Engineer: A tryptophan on a strand of the target lies against both helices of this 82-residue minibinder. The target is an aminoacyl-tRNA synthetase from Burkholderiales, or possibly one domain of it.

Target sequence: MRMSDEEYFRSCVSKERHLAQLLGCHNVEEFYENAGSLWDNGRQIPKWTRDWQACGPLIAAYELAITYGQSPSDPNGKAIHIGSTVVHISDHPSKDQALMFAIVKATIAHLEHLKHRKHHQEPQASLSKA

Starting binder: SIIKKLKAIVATILAILETIIYHLQQARNLVRQSPDKSEGAKELAETLSILIRKFVSIHFFYEQIQNELNRLDREEEARRNQ

Structure prediction before any mutation:
Amino acid sequence: MRMSDEEYFRSCVSKERHLAQLLGCHNVEEFYENAGSLWDNGRQIPKWTRDWQACGPLIAAYELAITYGQSPSDPNGKAIHIGSTVVHISDHPSKDQALMFAIVKATIAHLEHLKHRKHHQEPQASLSKA
Amino acid sequence: SIIKKLKAIVATILAILETIIYHLQQARNLVRQSPDKSEGAKELAETLSILIRKFVSIHFFYEQIQNELNRLDREEEARRNQ
């Protein structure tokens, strides 16, 4: 069963805070809890789960492959699959909201995976100084 | 055009508001990090918090104006391309 609208909204704001922290925003503060307005050092955190103009660029930036399939727990249920991330459409108020939530959740998972790989890369900024 | 001039003004206002919010947050951080834990210090931090919330609200209203100006600009471009 789907959580209440308020619980769903708080979950969305929580995902946005988490993504912001992974992107280096270390002083995230919320204003007007009913609006879920997140700010970090004079910069407004994008509403990634709530605004397609904010959410859409994540797909390109992280090359997210989005597929639709059946829910593992319900053969008549539909799910969105992005890598290992699975979002059950019936858990969300709409397909649009389910998709934005899935994109954000998958982006979080991608960034957490990169942190664990001990990835050795030569930064592009170093090349401009060489 | 008048729409593009208004967009530039609103963008400038939003940038100024963001700078104000940044400095208020830094000022509040300094008060909170201070060893002075007096009632005066606590009141100053709360006053700064109230100010930050007010400027965030003003920023929201200018964002709504910016969104409307962007919509009008898109409509003007659509009409010119007919």

How do they meet?

Analyst: The structures and outcomes here are all computed, not measured. That tryptophan, W39, forms an aromatic surface with the target's F31 and Y32, which binder helix 2 covers. Helix 1 reaches W39, the target's loop at N41 and G42, and its acidic E29.

Engineer: The first trial is S1N/E18R/K54D. In the binder, S1 has no stable contact, E18 rests on target W39, and K54 grazes target Y32. What happens?

Analyst: It scores far below the starting design, with no reliable bound arrangement. Reversing charges beside the aromatic surface may be responsible, but neither reversal is isolated.

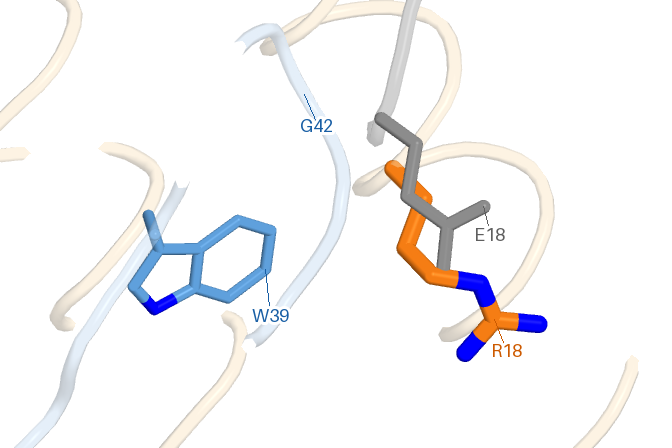
E18R near target W39 and G42, with the old side chain gray, the new one orange and target residues blue. Here and below, any dashes link polar atoms that lie close in one sampled model; only those that persist from model to model count as bonds in the text.

Engineer: What about R53K/K54I/S57T, on helix 2? R53 lies against target F31 and Y32, and its backbone hydrogen-bonds to Y32. S57 also meets that tyrosine, which K54 only brushes.

Analyst: This is predicted to impair binding severely, and the binder's placement becomes uncertain. Lysine keeps the charge but lacks arginine's flat guanidinium group, which may suit aromatic neighbours. The other substitutions could matter too.

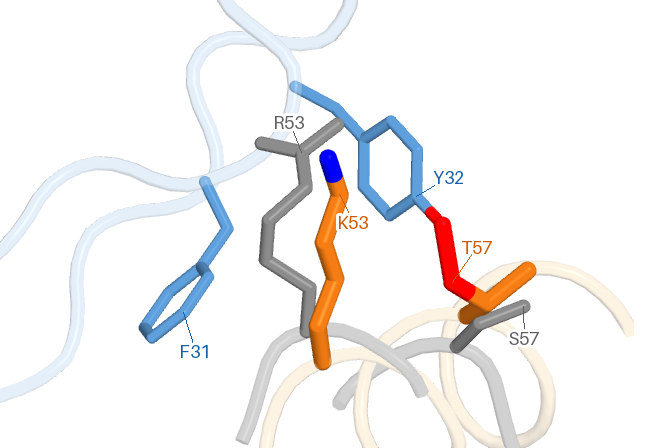
R53K and S57T beside target F31 and Y32.

Engineer: I21W/R53F puts rings where I21 touches target W39 and R53 touches target F31 and Y32. How does it fare?

Analyst: Far below the start, without a dependable model of the complex. Rings pair well only when there is room, and tryptophan may be too bulky at position 21.

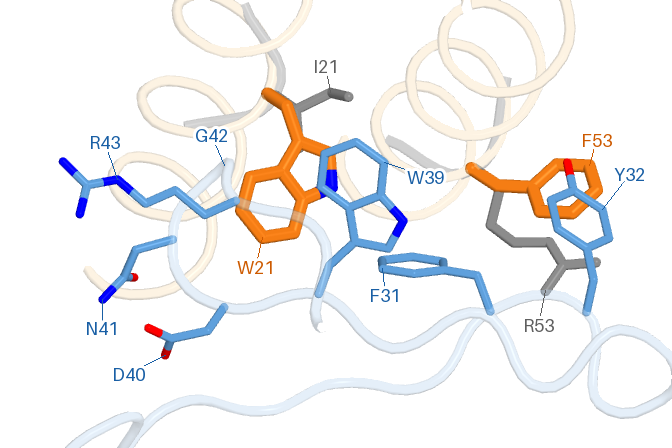
R53F and I21W, overlaid on the earlier design's pose, near target F31, Y32 and W39.

Engineer: And I21L/Q25M/H59I? I21 and H59 contact target W39 from different helices, while Q25 hydrogen-bonds to the target backbone at N41 and G42.

Analyst: Predicted binding is greatly impaired, and no convincing pose emerges. Reshaping the surface around W39 from both helices could spoil the fit, though the methionine's part is unknown.

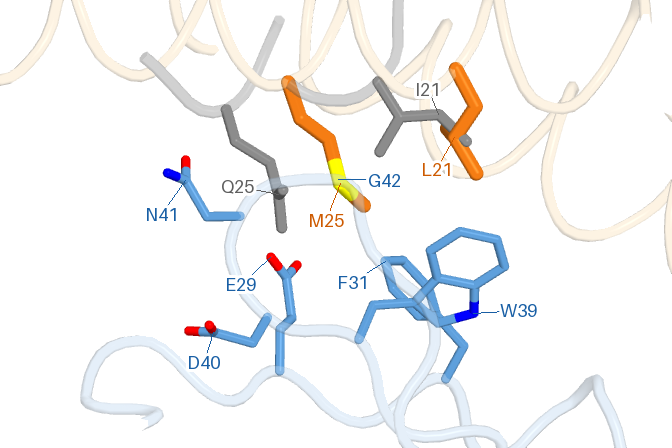
Q25M and I21L with target F31, W39, N41 and G42.

Engineer: E18Q/E63D neutralizes the glutamate on target W39 and shortens E63, which just reaches target Q44. What is the result?

Analyst: It scores far below the start. Both substitutions are chemically mild, yet the binder has no trustworthy placement, so contacts offer no explanation.

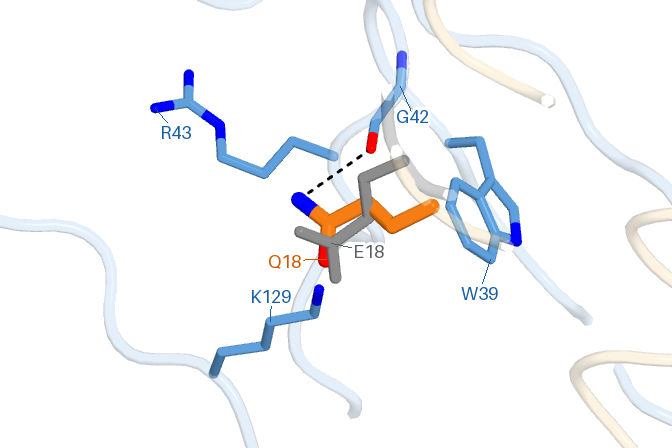
E18Q near target W39, G42 and R43.

Engineer: R53H/V56I/E63D alters R53 on target F31 and Y32, E63 near target Q44, and V56, which touches all of the target's F31, Y32 and W39. Where does it land?

Analyst: Also far below, with the complex poorly defined. Histidine may lack the reach of R53, but this combination cannot tell us what each substitution does alone.

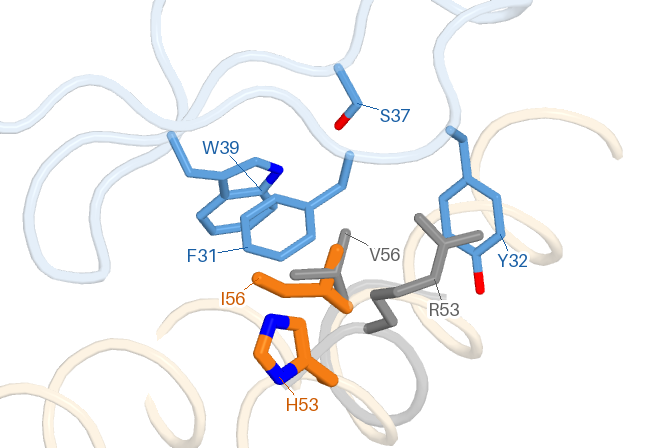
V56I and R53H facing target F31, Y32 and W39.

Engineer: In E18L/V56R/H59Y, every replaced residue touches target W39, and V56 also meets F31 and Y32. What is predicted?

Analyst: Strongly impaired binding, with no credible pose. A long, charged arginine plausibly fits badly in valine's place among the rings, although the leucine and tyrosine may contribute.

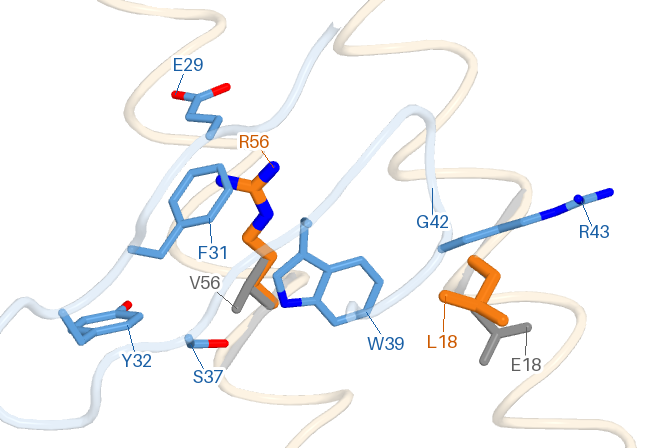
V56R and E18L, overlaid on the earlier design's pose, near target F31, Y32 and W39.

Engineer: How about E18V/R53E? It removes an acid beside target W39 and introduces one against target F31 and Y32.

Analyst: The pair scores far below the start and leaves the binding geometry unresolved. Aromatic faces generally favor cations over carboxylates, which may count against E53.

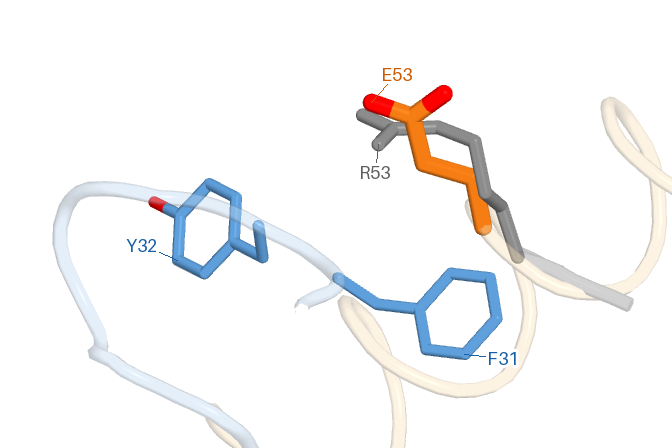
R53E beside target F31 and Y32.

Engineer: R53K/V56F/S57L changes residues that all touch target Y32, with R53 also on F31 and V56 on F31 and W39. How does that compare?

Analyst: It is predicted to impair binding sharply, again without a reliable complex. Phenylalanine and leucine add considerable volume and might hold helix 2 away from the target.

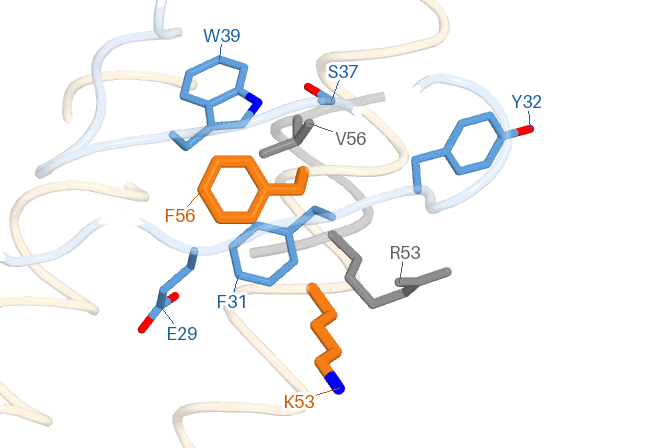
V56F and R53K with target F31, Y32 and W39.

Engineer: E18Q/N70D pairs the substitution beside target W39 with one at N70, which has no lasting target contact. And the outcome?

Analyst: Far below the start, with no settled pose. Every variant replacing E18 has fared badly, which casts suspicion on that change, but it never comes alone. The starting design remains the current lead.

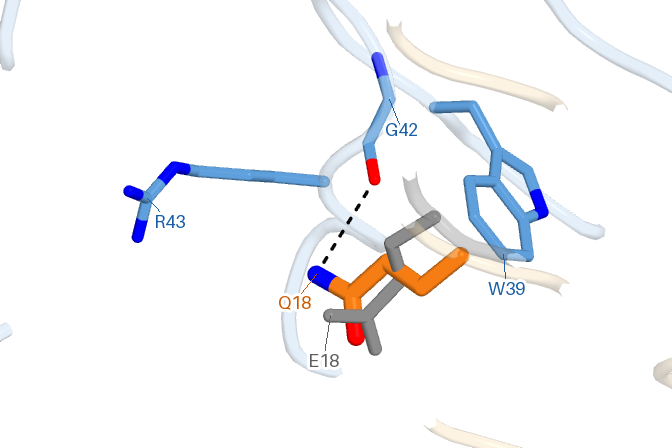
E18Q alongside target W39, G42 and R43.

Engineer: Q25F/A45E/F60H gives up the hydrogen bonds from Q25 to the target backbone at N41 and G42. Neither A45 nor F60 touches the target consistently. What follows?

Analyst: It scores far above the start and becomes the current lead, with all three substitutions carried forward. F25 lies against target F31, N41 and G42, H60 meets target Y32 and A35, and E45 makes no stable contact. Binder Y22 shifts from target N41 to G42 and R43, Q26 now bonds to the backbone of N41, and E18 loosens from W39.

The phenyl ring may help by bridging the target's F31 and its loop, where glycine leaves the backbone accessible. H60 also gains contacts, however, so F25 cannot take sole credit.

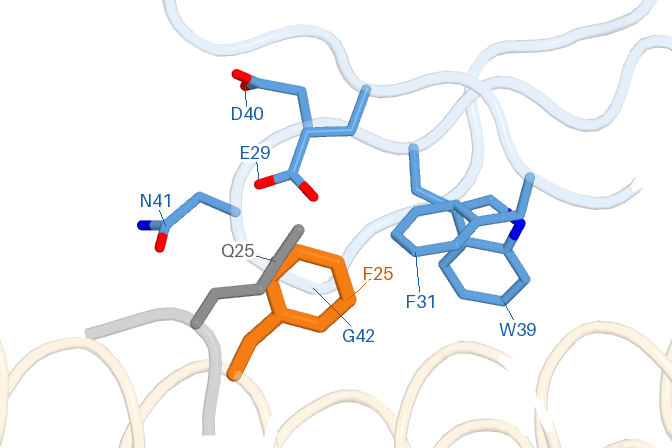
Q25F among target F31, W39, N41 and G42.

Engineer: On that lead, consider E18Y/I21F. E18 now only skims target W39, while I21 still sits against it.

Analyst: This is predicted to impair binding greatly. Both new rings contact W39, and Y18 hydrogen-bonds to target Q44. But Y22 loses target G42 and R43, and Q26 loses its bond to target N41. Extra bulk at the tryptophan seems to cost helix 1 its fit along the loop.

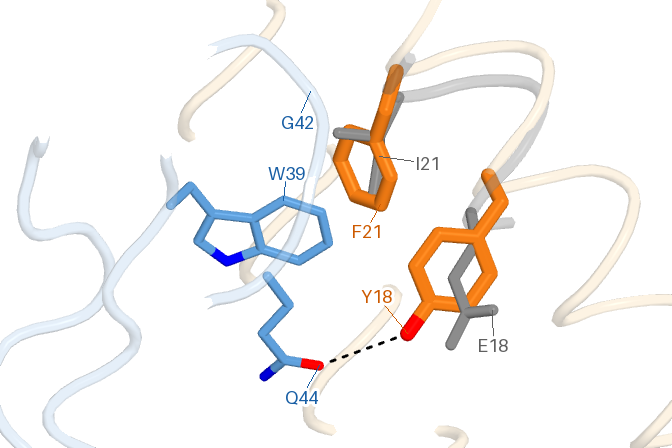
I21F and E18Y near target W39, G42 and Q44.

Engineer: What does R32G/V56R do? R32 has a marginal contact with target E29, and V56 in this lead rests on target F31 and W39.

Analyst: It scores far below the current lead. G32 has no stable contact. R56 keeps F31 but leaves W39 and forms a salt bridge with E29, while binder R28 loses its own bridge to that acid. F25 loses target F31 and Q26 its backbone bond, although S57 and H59 gain hydrogen bonds to target Y32 and Q44, respectively. The new arginine probably competes with R28 and disturbs the nonpolar packing.

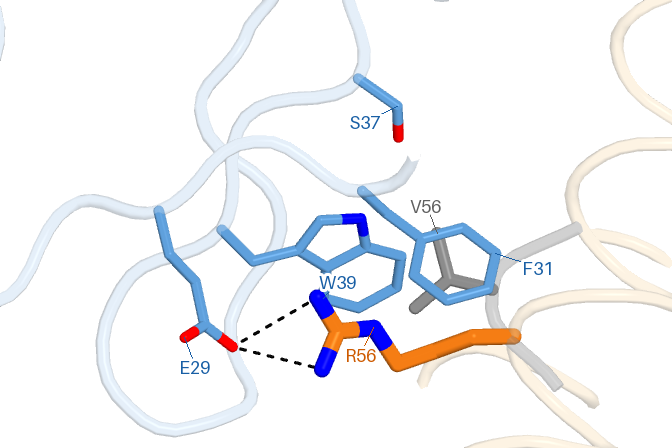
V56R with target E29, F31 and W39.

Engineer: And F25M/E63H? F25 spans target F31, N41 and G42. In this lead, E63 hydrogen-bonds to target Q44 and forms a salt bridge with target K47.

Analyst: Binding is predicted to be heavily impaired. M25 touches target F31, W39 and N41 but misses G42, and H63 finds no steady partner. Binder Y22, Q26 and H60 also lose their links to target R43, the N41 backbone and A35, respectively. Losing the flat ring, the charge pair or both could explain it.

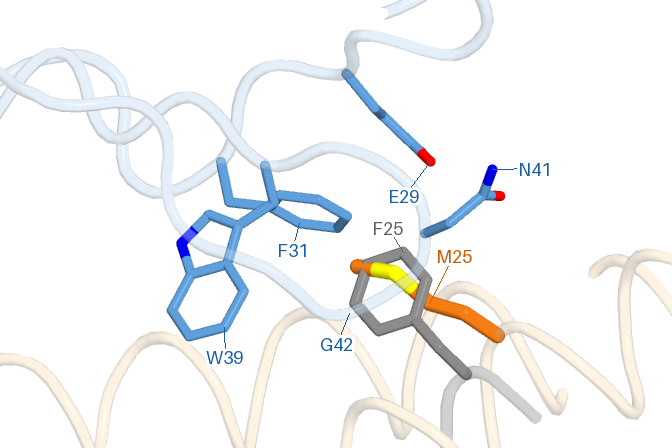
F25M beside target F31, W39, N41 and G42.

Engineer: R28V/I52L/V56S changes the arginine paired with target E29, the isoleucine on target F31, and the valine on target F31 and W39. How does it score?

Analyst: Far below the current lead. L52 still meets F31, but V28 loses the salt bridge and S56 only grazes the aromatic surface. Binder N29 loses a hydrogen bond to target N41. New packing by E18 on target W39 and S57 on target Y32 apparently cannot make up for the missing charge pair and a small polar residue among the rings.

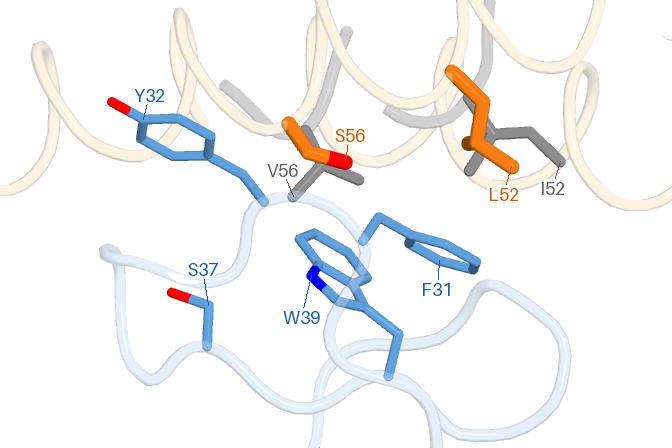
V56S and I52L facing target F31, Y32 and W39.

Engineer: R28H/N29Y replaces the helix 1 residues that bond to target E29 and N41. What happens there?

Analyst: It scores below the current lead, though not drastically. Neither new residue holds a target contact, and H60 slips off target Y32. Histidine is shorter than arginine and mostly neutral, so like valine it probably cannot pair with E29. The lost bond to N41 may matter as well.

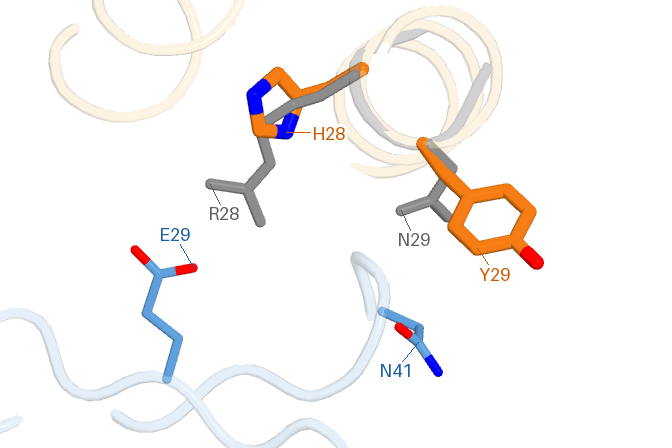
R28H and N29Y near target E29 and N41.

Engineer: What of S1N/H60F? S1 has no steady partner, while H60 touches target Y32 and A35.

Analyst: Predicted binding is essentially unchanged, so the current lead stays. N1 remains unengaged, and F60 keeps A35 but not Y32. Since this restores the original phenylalanine, F60H probably contributed little to the earlier gain. That points toward Q25F, though it is not separated from A45E.

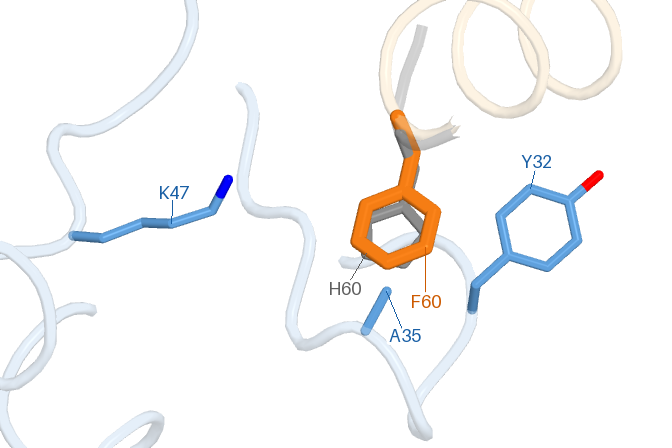
H60F with target Y32, A35 and K47.

Engineer: V56I/S57G enlarges the valine on target F31 and W39 and removes the side chain of S57, which has no stable contact in this lead. How does it compare?

Analyst: It is predicted to improve binding, and both substitutions enter the current lead. I56 reaches target Y32 as well as F31 and W39, while G57 lightly touches Y32. Binder R53 regains its packing and backbone hydrogen bond with that tyrosine, and H60 loses contact with it.

Isoleucine may fill the space better while glycine lets Y32 approach the helix. V56I also appeared in the poorly scoring R53H/V56I/E63D, so any benefit seems to depend on the surrounding residues.

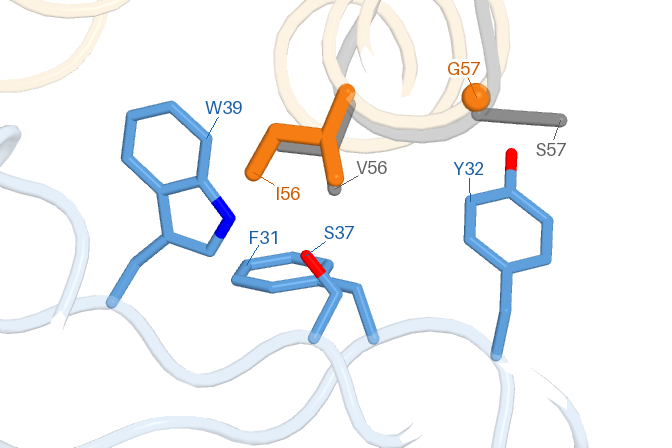
V56I and S57G beside target F31, Y32 and W39.

Engineer: Which design is best overall?

Analyst: The one carrying Q25F/A45E/V56I/S57G/F60H. It scores far above the start, and its interface is predicted with confidence.

Final binder: SIIKKLKAIVATILAILETIIYHLFQARNLVRQSPDKSEGAKELEETLSILIRKFIGIHHFYEQIQNELNRLDREEEARRNQ

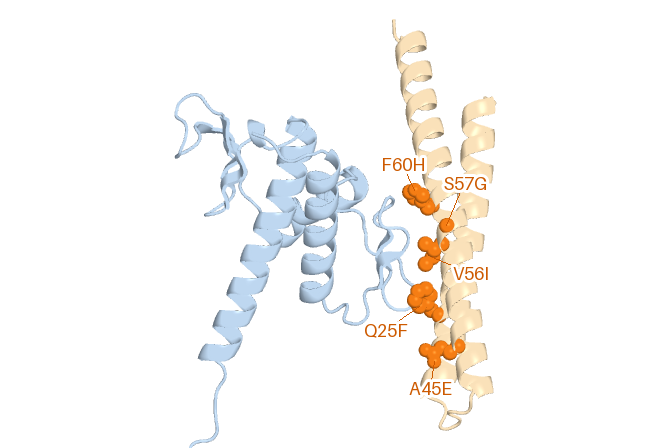
The whole final complex, with the target pale blue, the binder pale orange and side chains that differ from the start as orange spheres.

Engineer: So what does this target want from a binder?

Analyst: The predictions favor medium-sized aliphatic side chains on its aromatic surface: binder I21 on W39, I52 on F31, and I56 across F31, Y32 and W39. Binder H59 flanks the tryptophan, R53 lies along F31 and Y32, and glycine at 57 suits the company of I56. At binder position 25, they favor a phenyl ring linking target F31 to the loop at N41 and G42, with Y22 continuing along G42 and R43.

Around that core, they favor polar side chains with enough reach: R28 for target E29, Q26 and N29 for target N41, and E63 for target Q44 and K47. Binder position 60 accepts histidine or phenylalanine.

Because the substitutions come in groups, the cautions are inferences. The predictions argue against large rings at binder position 21, a charged, small polar or aromatic residue at 56, and replacing R28, R53 or E63. They also favor keeping E18, although its contacts do not explain why.